Nanobody variants against the PH domain of rat PH and SEC7 domain-containing protein 1

The target was the PH domain of PH and SEC7 domain-containing protein 1 from Rattus norvegicus: AVYKHGALVRKVHADPDCRKTPRGKRGWKSFHGILKGMILYLQKEEYQPGKALSEAELKNAISIHHALATRASDYSKRPHVFYLRTADWRVFLFQAPSLEQMQSWITRINVVAA

The starting nanobody, numbered sequentially along its chain, was: QVQLVETGGGLVQPGGSLRLSCTASGFTFRGYMMNWVRQAPGKGLEWLSSIIGYSGDSTYADSVKGRFTISRDNAKNTLYLQMNSLQPDDTAVYFCARGEGFGIIGEFDYWGQGTQVTVSS

The predicted pose of the binder on its target:
Amino acid sequence: AVYKHGALVRKVHADPDCRKTPRGKRGWKSFHGILKGMILYLQKEEYQPGKALSEAELKNAISIHHALATRASDYSKRPHVFYLRTADWRVFLFQAPSLEQMQSWITRINVVAA
Amino acid sequence: QVQLVETGGGLVQPGGSLRLSCTASGFTFRGYMMNWVRQAPGKGLEWLSSIIGYSGDSTYADSVKGRFTISRDNAKNTLYLQMNSLQPDDTAVYFCARGEGFGIIGEFDYWGQGTQVTVSS
Repeated sequence: AVYKHGALVRKVHADPDCRKTPRGKRGWKSFHGILKGMILYLQKEEYQPGKALSEAELKNAISIHHALATRASDYSKRPHVFYLRTADWRVFLFQAPSLEQMQSWITRINVVAA
Repeated sequence: QVQLVETGGGLVQPGGSLRLSCTASGFTFRGYMMNWVRQAPGKGLEWLSSIIGYSGDSTYADSVKGRFTISRDNAKNTLYLQMNSLQPDDTAVYFCARGEGFGIIGEFDYWGQGTQVTVSS
């Protein structure tokens, strides 16, 4: 069952090889997020001309089993930002479109992760 | 080279409607989040709306929610803003801009020249 879906922007590093990505290209990418089962799916909306990226990067699925979403109260560059900390010790940073949506994402993720 | 060109501005009476267009070139339009921003006379930039490329998910500032509708036609590389129930305080130059973030104007990397909208009787 789908627990929540909607717009999210995730902070990304430059493409895996920083030497190939111009400086200043580190930033955020927009996705349609879908929380279904124990997985947060991210439909990626970027074009990669002439270069094949990994299938995992194109699908951007994140297991939320035993994960924790929290407000990023220490992050001041954007409003409505939350962390997602996964069981495998990865940390993701997301921006939601509003405070209400941020709180909803946090609540829904944490209910599923429990 | 990235280019954004707004059209569709003009003079309209209070309560009226306009549709703005922004034609994009020089990049893969459907892969980028697009934004509308306005600047009223003597005021700063105000973010209005954003739309995600493939999914078409959109969001709006409270000041325009319910009156303005952002949309895009990826086949035509064109972004739209349908503006209804216009009032004098909607008078501004309207810009389209490319950038990844909800309301983060300082991070938008390419901008059009803007189109003037004047709401006056």

Nothing was measured in a laboratory, and all structures and effects on binding are computed predictions.

Trial 1 made the binder replacements I52L in CDR2 and F102E in CDR3. I52 lay against target A7 and S30, while F102 touched target V9, Q95, A96 and P97. The variant underperformed the start in silico and could not be placed reliably on the target. A carboxylate probably suited the largely nonpolar patch under F102 poorly, although neither replacement was tested alone.

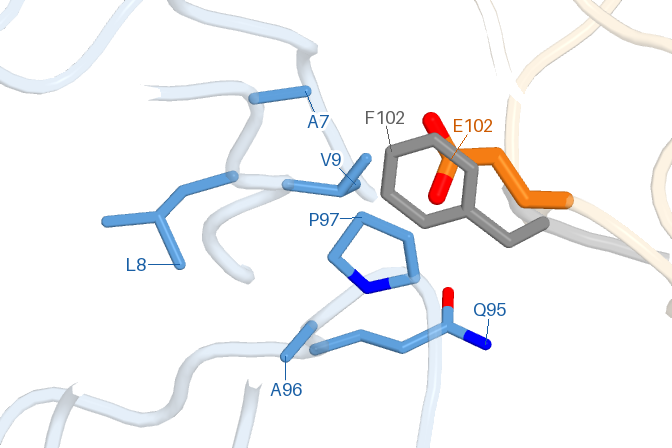
F102E overlaid on the starting pose near target V9, Q95, A96 and P97, with the old side chain gray, the new one orange and target residues blue. Here and below, any dashes link polar atoms that lie close in one sampled model; the discussion ignores those that don't recur across predictions.

Trial 2 introduced G31Y and Y32F in CDR1, where neither original residue kept a lasting contact. Predicted affinity was essentially unchanged, and the start remained the incumbent. Y31 reached target K44, F32 stayed unengaged, and binder S55 lost contact with target H32. The gain and loss may have offset each other.

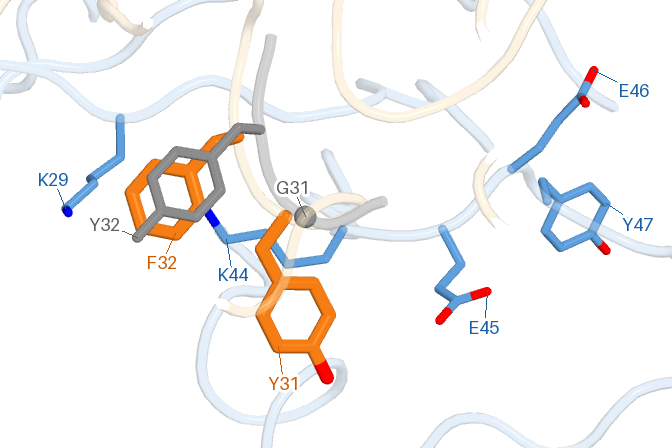
G31Y and Y32F, shown with target K29, K44, E45, E46 and Y47.

Trial 3 paired I52L with Y54F in CDR2. I52 touched target A7 and S30, and Y54 rested on target E45. The calculation favored the pair, which became the incumbent. L52 added target F31 to its contacts, and F54 spread across target H32, Q43, K44, E45 and E46. Closer packing at either position could have been responsible.

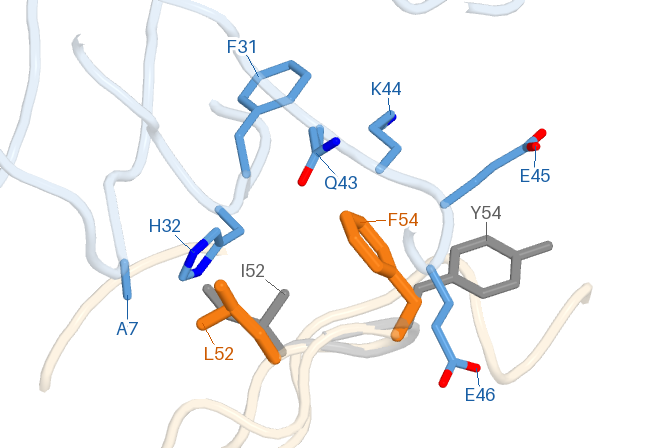
Y54F and I52L among target A7, F31, H32 and Q43 to E46.

Trial 4 combined R30N in CDR1 with E100A in CDR3. R30 had no stable partner, whereas E100 lay along target W28 and K29, hydrogen-bonded to the backbone and side chain of target S30, and bonded through its own backbone to target R78. The predicted effect was negative. No dependable complex emerged, but alanine cannot form side-chain hydrogen bonds, making E100A the likelier cause.

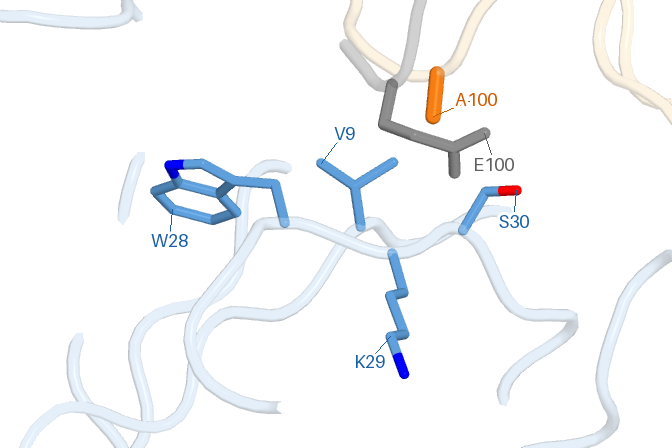
E100A beside target V9, W28, K29 and S30.

Trial 5 tested M33F in CDR1 and D57Y in CDR2. M33 touched target S30, and D57 sat against target A7, hydrogen-bonding to its backbone and to target H32. Predicted affinity was far lower than the incumbent's, and the binding orientation was unresolved. Tyrosine probably could not reproduce the short polar links of aspartate, though a ring at position 33 may also have crowded the interface.

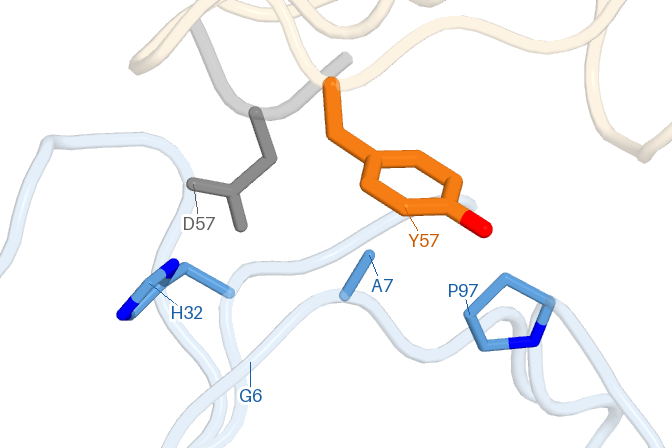
D57Y with target G6, A7, H32 and P97.

Trial 6 made the neighboring replacements F54H and S55Q. F54 covered target H32 and Q43 to E46, and S55 also touched that histidine. The variant was disfavored by the calculation. H54 hydrogen-bonded to the backbone of target K44 and contacted only K44 and E45, while Q55 grazed target E46. Binder L52 and D57 gained packing against target H32, but D57 also came close to target E46. Repulsion between those carboxylates may have outweighed the new contacts.

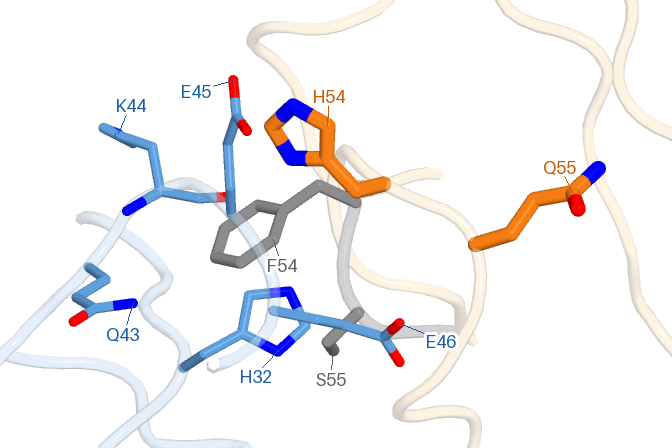
F54H and S55Q near target H32 and Q43 to E46.

Trial 7 joined D57Y to G101Q in CDR3. D57 bonded to target A7 and H32, and G101 only brushed target V9, R78 and Q95. The variant underperformed the incumbent by a wide margin in silico, with no credible docking arrangement. As in trial 5, losing the aspartate was a plausible cause, but glutamine may also have lacked room where glycine had fitted.

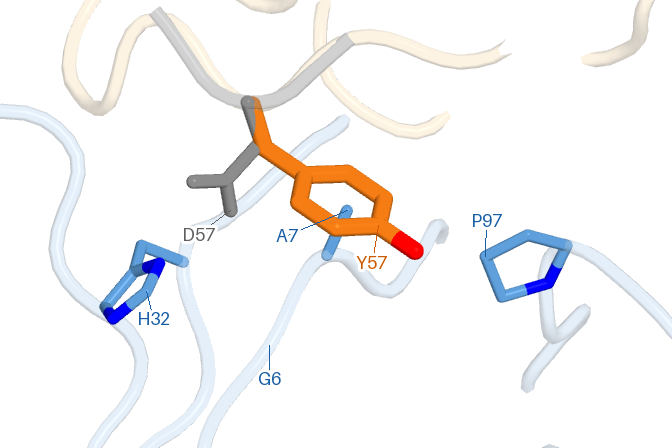
D57Y overlaid on the incumbent's pose near target G6, A7, H32 and P97.

Trial 8 combined F54Y with E100H. F54 lay across target H32 and Q43 to E46, and E100 engaged target W28, K29, S30 and R78. The predicted effect was neutral, so the incumbent stayed. Y54 touched only target K44, while H100 reproduced the glutamate's packing and hydrogen bonds. This suggested that position 100 depended more on hydrogen bonding than on negative charge, and that broad contact at position 54 was dispensable.

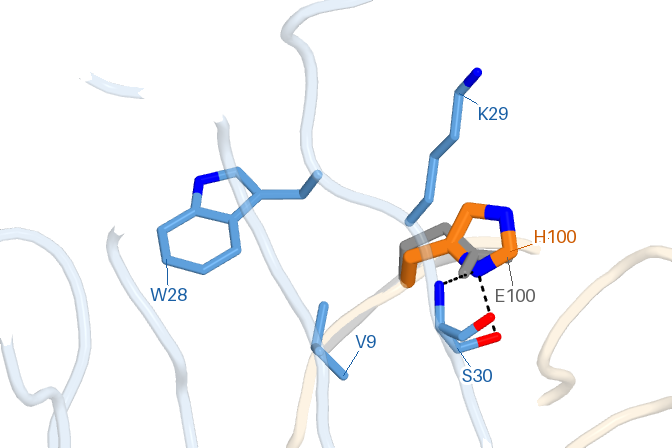
E100H alongside target V9, W28, K29 and S30.

Trial 9 introduced F54A and, in CDR3, G106D. F54 contacted target H32 and Q43 to E46, whereas G106 had no consistent partner. The pair was expected to enhance affinity and was carried forward. A54 touched just target E45, and D106 remained unengaged. Binder S55 left target H32 and formed a backbone-to-backbone hydrogen bond with target K44. Removing the ring may have let CDR2 settle differently, but an indirect effect of D106 could not be excluded.

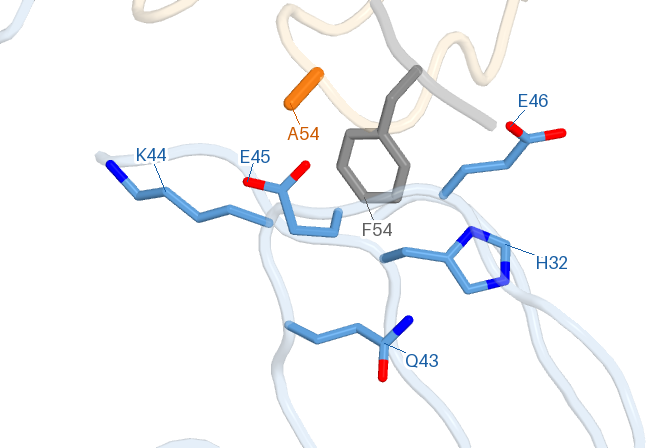
F54A with target H32 and Q43 to E46.

Trial 10 applied L52G and D57E to this new incumbent. L52 rested against target A7, S30 and F31, and D57 both touched and hydrogen-bonded to target A7 and H32. The calculation strongly disfavored the variant and left its position uncertain. Glycine removed a nonpolar side chain, and the extra methylene of glutamate may have carried the carboxylate past its partners despite preserving the charge.

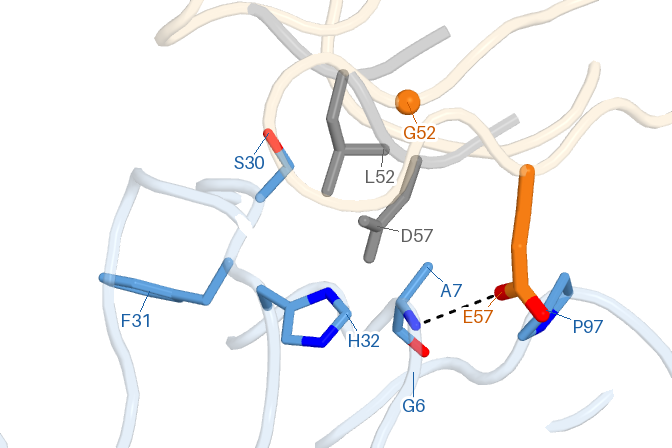
D57E and L52G near target A7, S30, F31 and H32.

Trial 11 made E100Q and F102V. In the incumbent, E100 bonded to target S30 and R78, touched target K25 and W28, and shared a backbone hydrogen bond with target G24. F102 covered target A7, V9 and Q95 to P97, with its backbone bonded to Q95. The predicted effect was strongly negative, and no trustworthy complex was obtained. Valine was probably too small to span the ring's patch, and the amide at position 100 may have added to the loss.

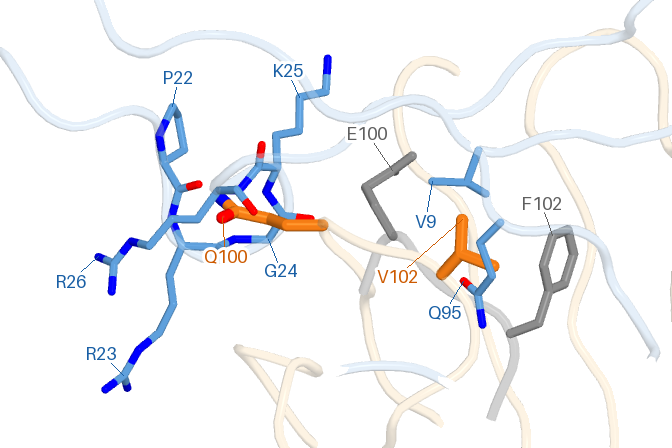
E100Q and F102V overlaid on the incumbent's pose near target V9, P22 to R26 and Q95.

Trial 12 paired Y32A with G101Q. Binder Y32 now leaned on target K25, and G101 made glancing contact with target V9, R78 and Q95. Predicted affinity was much lower, and the nanobody found no well-defined placement. Both variants containing G101Q fared this way, consistent with tight space at that position, although each also replaced another contacting residue.

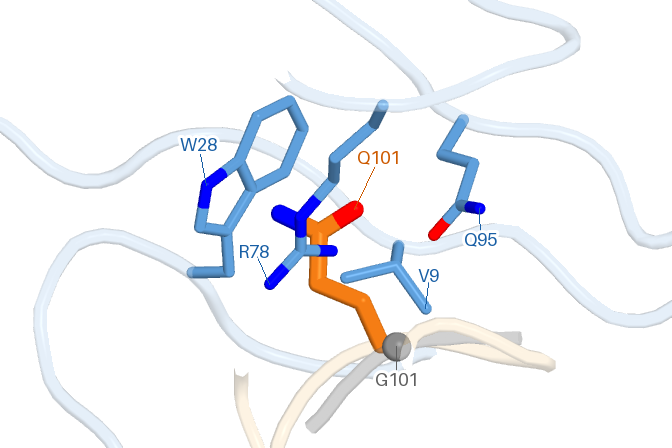
G101Q overlaid on the incumbent's pose among target V9, W28, R78 and Q95.

Trial 13 tested D57W with E100Q. D57 bonded to target A7 and H32, while E100 engaged target G24, K25, W28, S30 and R78. Together they were expected to reduce affinity greatly. W57 lay against target A7 and P97 without the aspartate's hydrogen bonds. Q100 touched target W28 and K29 and still bonded to S30 and R78, but no longer to the backbones of S30 and G24. Binder L52 lost target S30 and F31, while S55 gained target E46. The new packing apparently could not repay the lost hydrogen bonds.

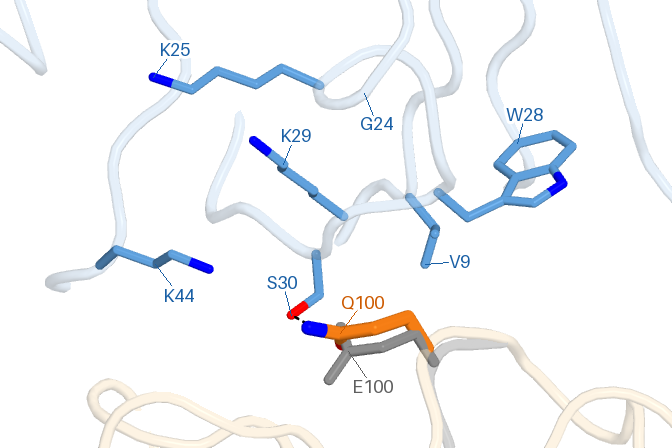
E100Q beside target G24, K25, W28, K29 and S30.

Trial 14 combined G31K with T59Y in CDR2. The backbone of G31 hydrogen-bonded to target K25, and T59 touched target P97. In silico, the variant substantially underperformed the incumbent. K31 only skimmed target K44, Y59 contacted target A7 and P97, and S55 reached target E46. Meanwhile, binder D57 lost its bond to the A7 backbone, and L52 lost target S30 and F31. The tyrosine may have displaced its CDR2 neighbors, though the lysine could also have been unwelcome near the target's own lysines.

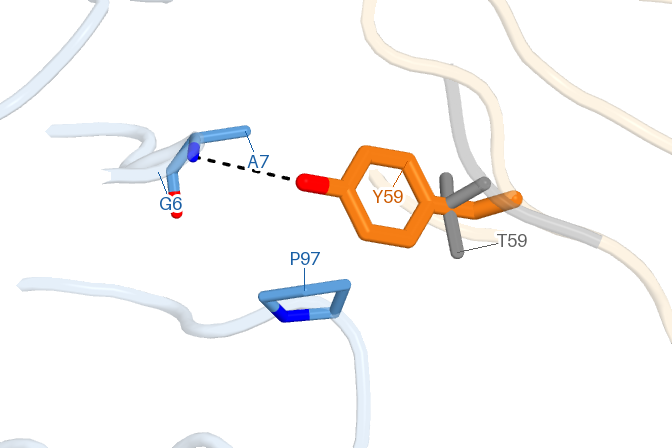
T59Y with target G6, A7 and P97.

Trial 15 introduced G31D and E100L. G31 bonded through its backbone to target K25, and E100 contacted target G24, K25, W28, S30 and R78. The pair was heavily disfavored by the calculation, which settled on no clear binding mode. Leucine offered bulk but no side-chain hydrogen bonds to target S30, a likely cost that could not be separated from that of G31D.

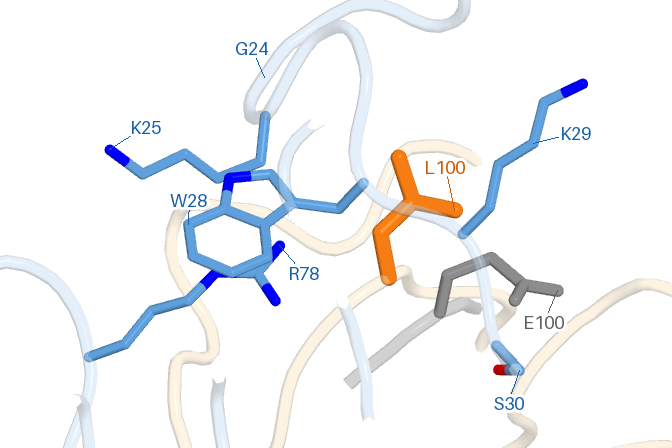
E100L among target G24, K25, W28, K29, S30 and R78.

Trial 16 made G31F and, in CDR3, I104W. G31 bonded to target K25, and I104 lay against target R78 and P79. Predicted affinity was far lower. F31 touched target K44 and bonded to it through its backbone, while W104 covered target K77 to P79 and bonded to the K77 backbone. However, binder S55 lost its backbone bond to target K44, and L52 lost target F31. The large rings may have made their contacts by pulling CDR2 out of position.

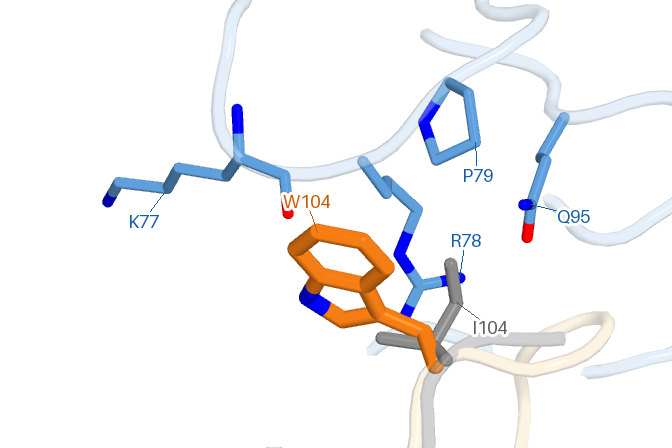
I104W near target K77, R78, P79 and Q95.

Trial 17 paired S55Y with I104A. S55 shared a backbone hydrogen bond with target K44, and I104 touched target R78 and P79. The variant outperformed the incumbent in silico and replaced it. Y55 gave up the K44 bond but hydrogen-bonded to target H32 and lay against H32, E45 and E46. A104 retained target R78, while L52 lost target S30 and F31. The tyrosine's combination of ring and hydroxyl plausibly helped, although the smaller residue at position 104 may also have contributed.

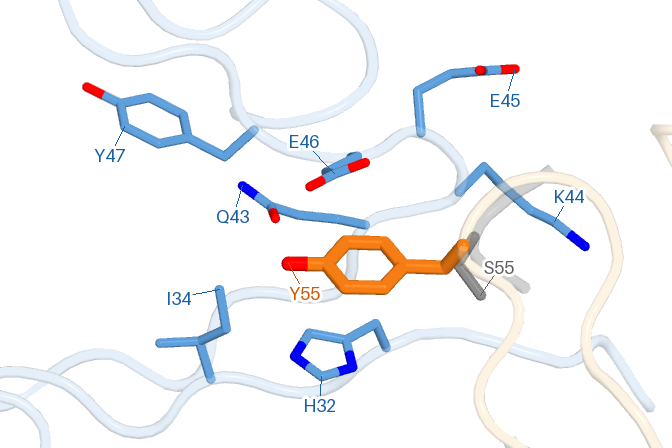
S55Y with target H32, I34 and Q43 to Y47.

The trial 17 variant was the best overall, differing from the start by I52L, Y54A, S55Y, I104A and G106D. Its predicted affinity was far higher than the start's, and its interface was modelled with moderate confidence. Its sequence was: QVQLVETGGGLVQPGGSLRLSCTASGFTFRGYMMNWVRQAPGKGLEWLSSILGAYGDSTYADSVKGRFTISRDNAKNTLYLQMNSLQPDDTAVYFCARGEGFGAIDEFDYWGQGTQVTVSS

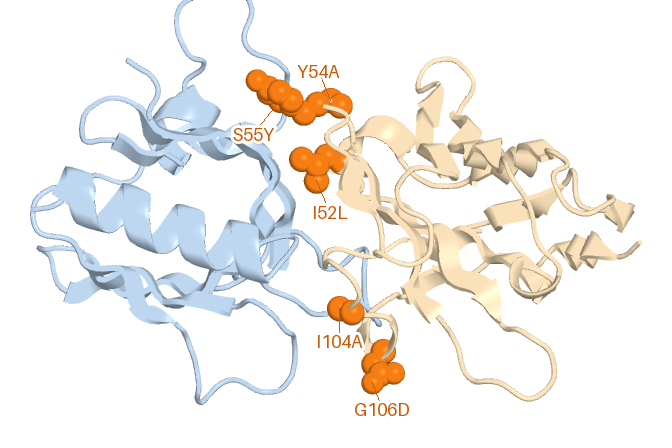
The whole final complex, with the target pale blue, the binder pale orange and side chains that differ from the start as orange spheres.

Because replacements came in pairs, preferences at single positions remained inferences. The predictions favored a binder anchored by three residues: a short carboxylate at D57 for target H32 and the A7 backbone, a hydrogen-bonding side chain at position 100 for target S30, and a nonpolar ring at F102 over target A7, V9 and Q95 to P97. At position 100, glutamate and histidine both reached the S30 backbone, whereas variants with alanine, leucine or glutamine were disfavored.

Around those anchors, the calculations favored leucine at binder position 52 against target A7, a small residue at 54 beside a tyrosine at 55 reaching target H32, and alanine at 104 against target R78. Binder M33 and T59 supplied packing against target S30 and P97, respectively, and salt bridges joined binder R30 to target E45 and binder E107 to target R78. No contact explained a role for D106. The predictions argued against lengthening or enlarging D57, shrinking or charging F102, removing the side chain of L52, and adding bulk at binder positions 59, 101 or 104. Glycine was the safest choice at binder position 31, although tyrosine was tolerated in the starting design. Above all, they disfavored extra packing that came at the expense of the hydrogen bonds to target A7, S30 and H32.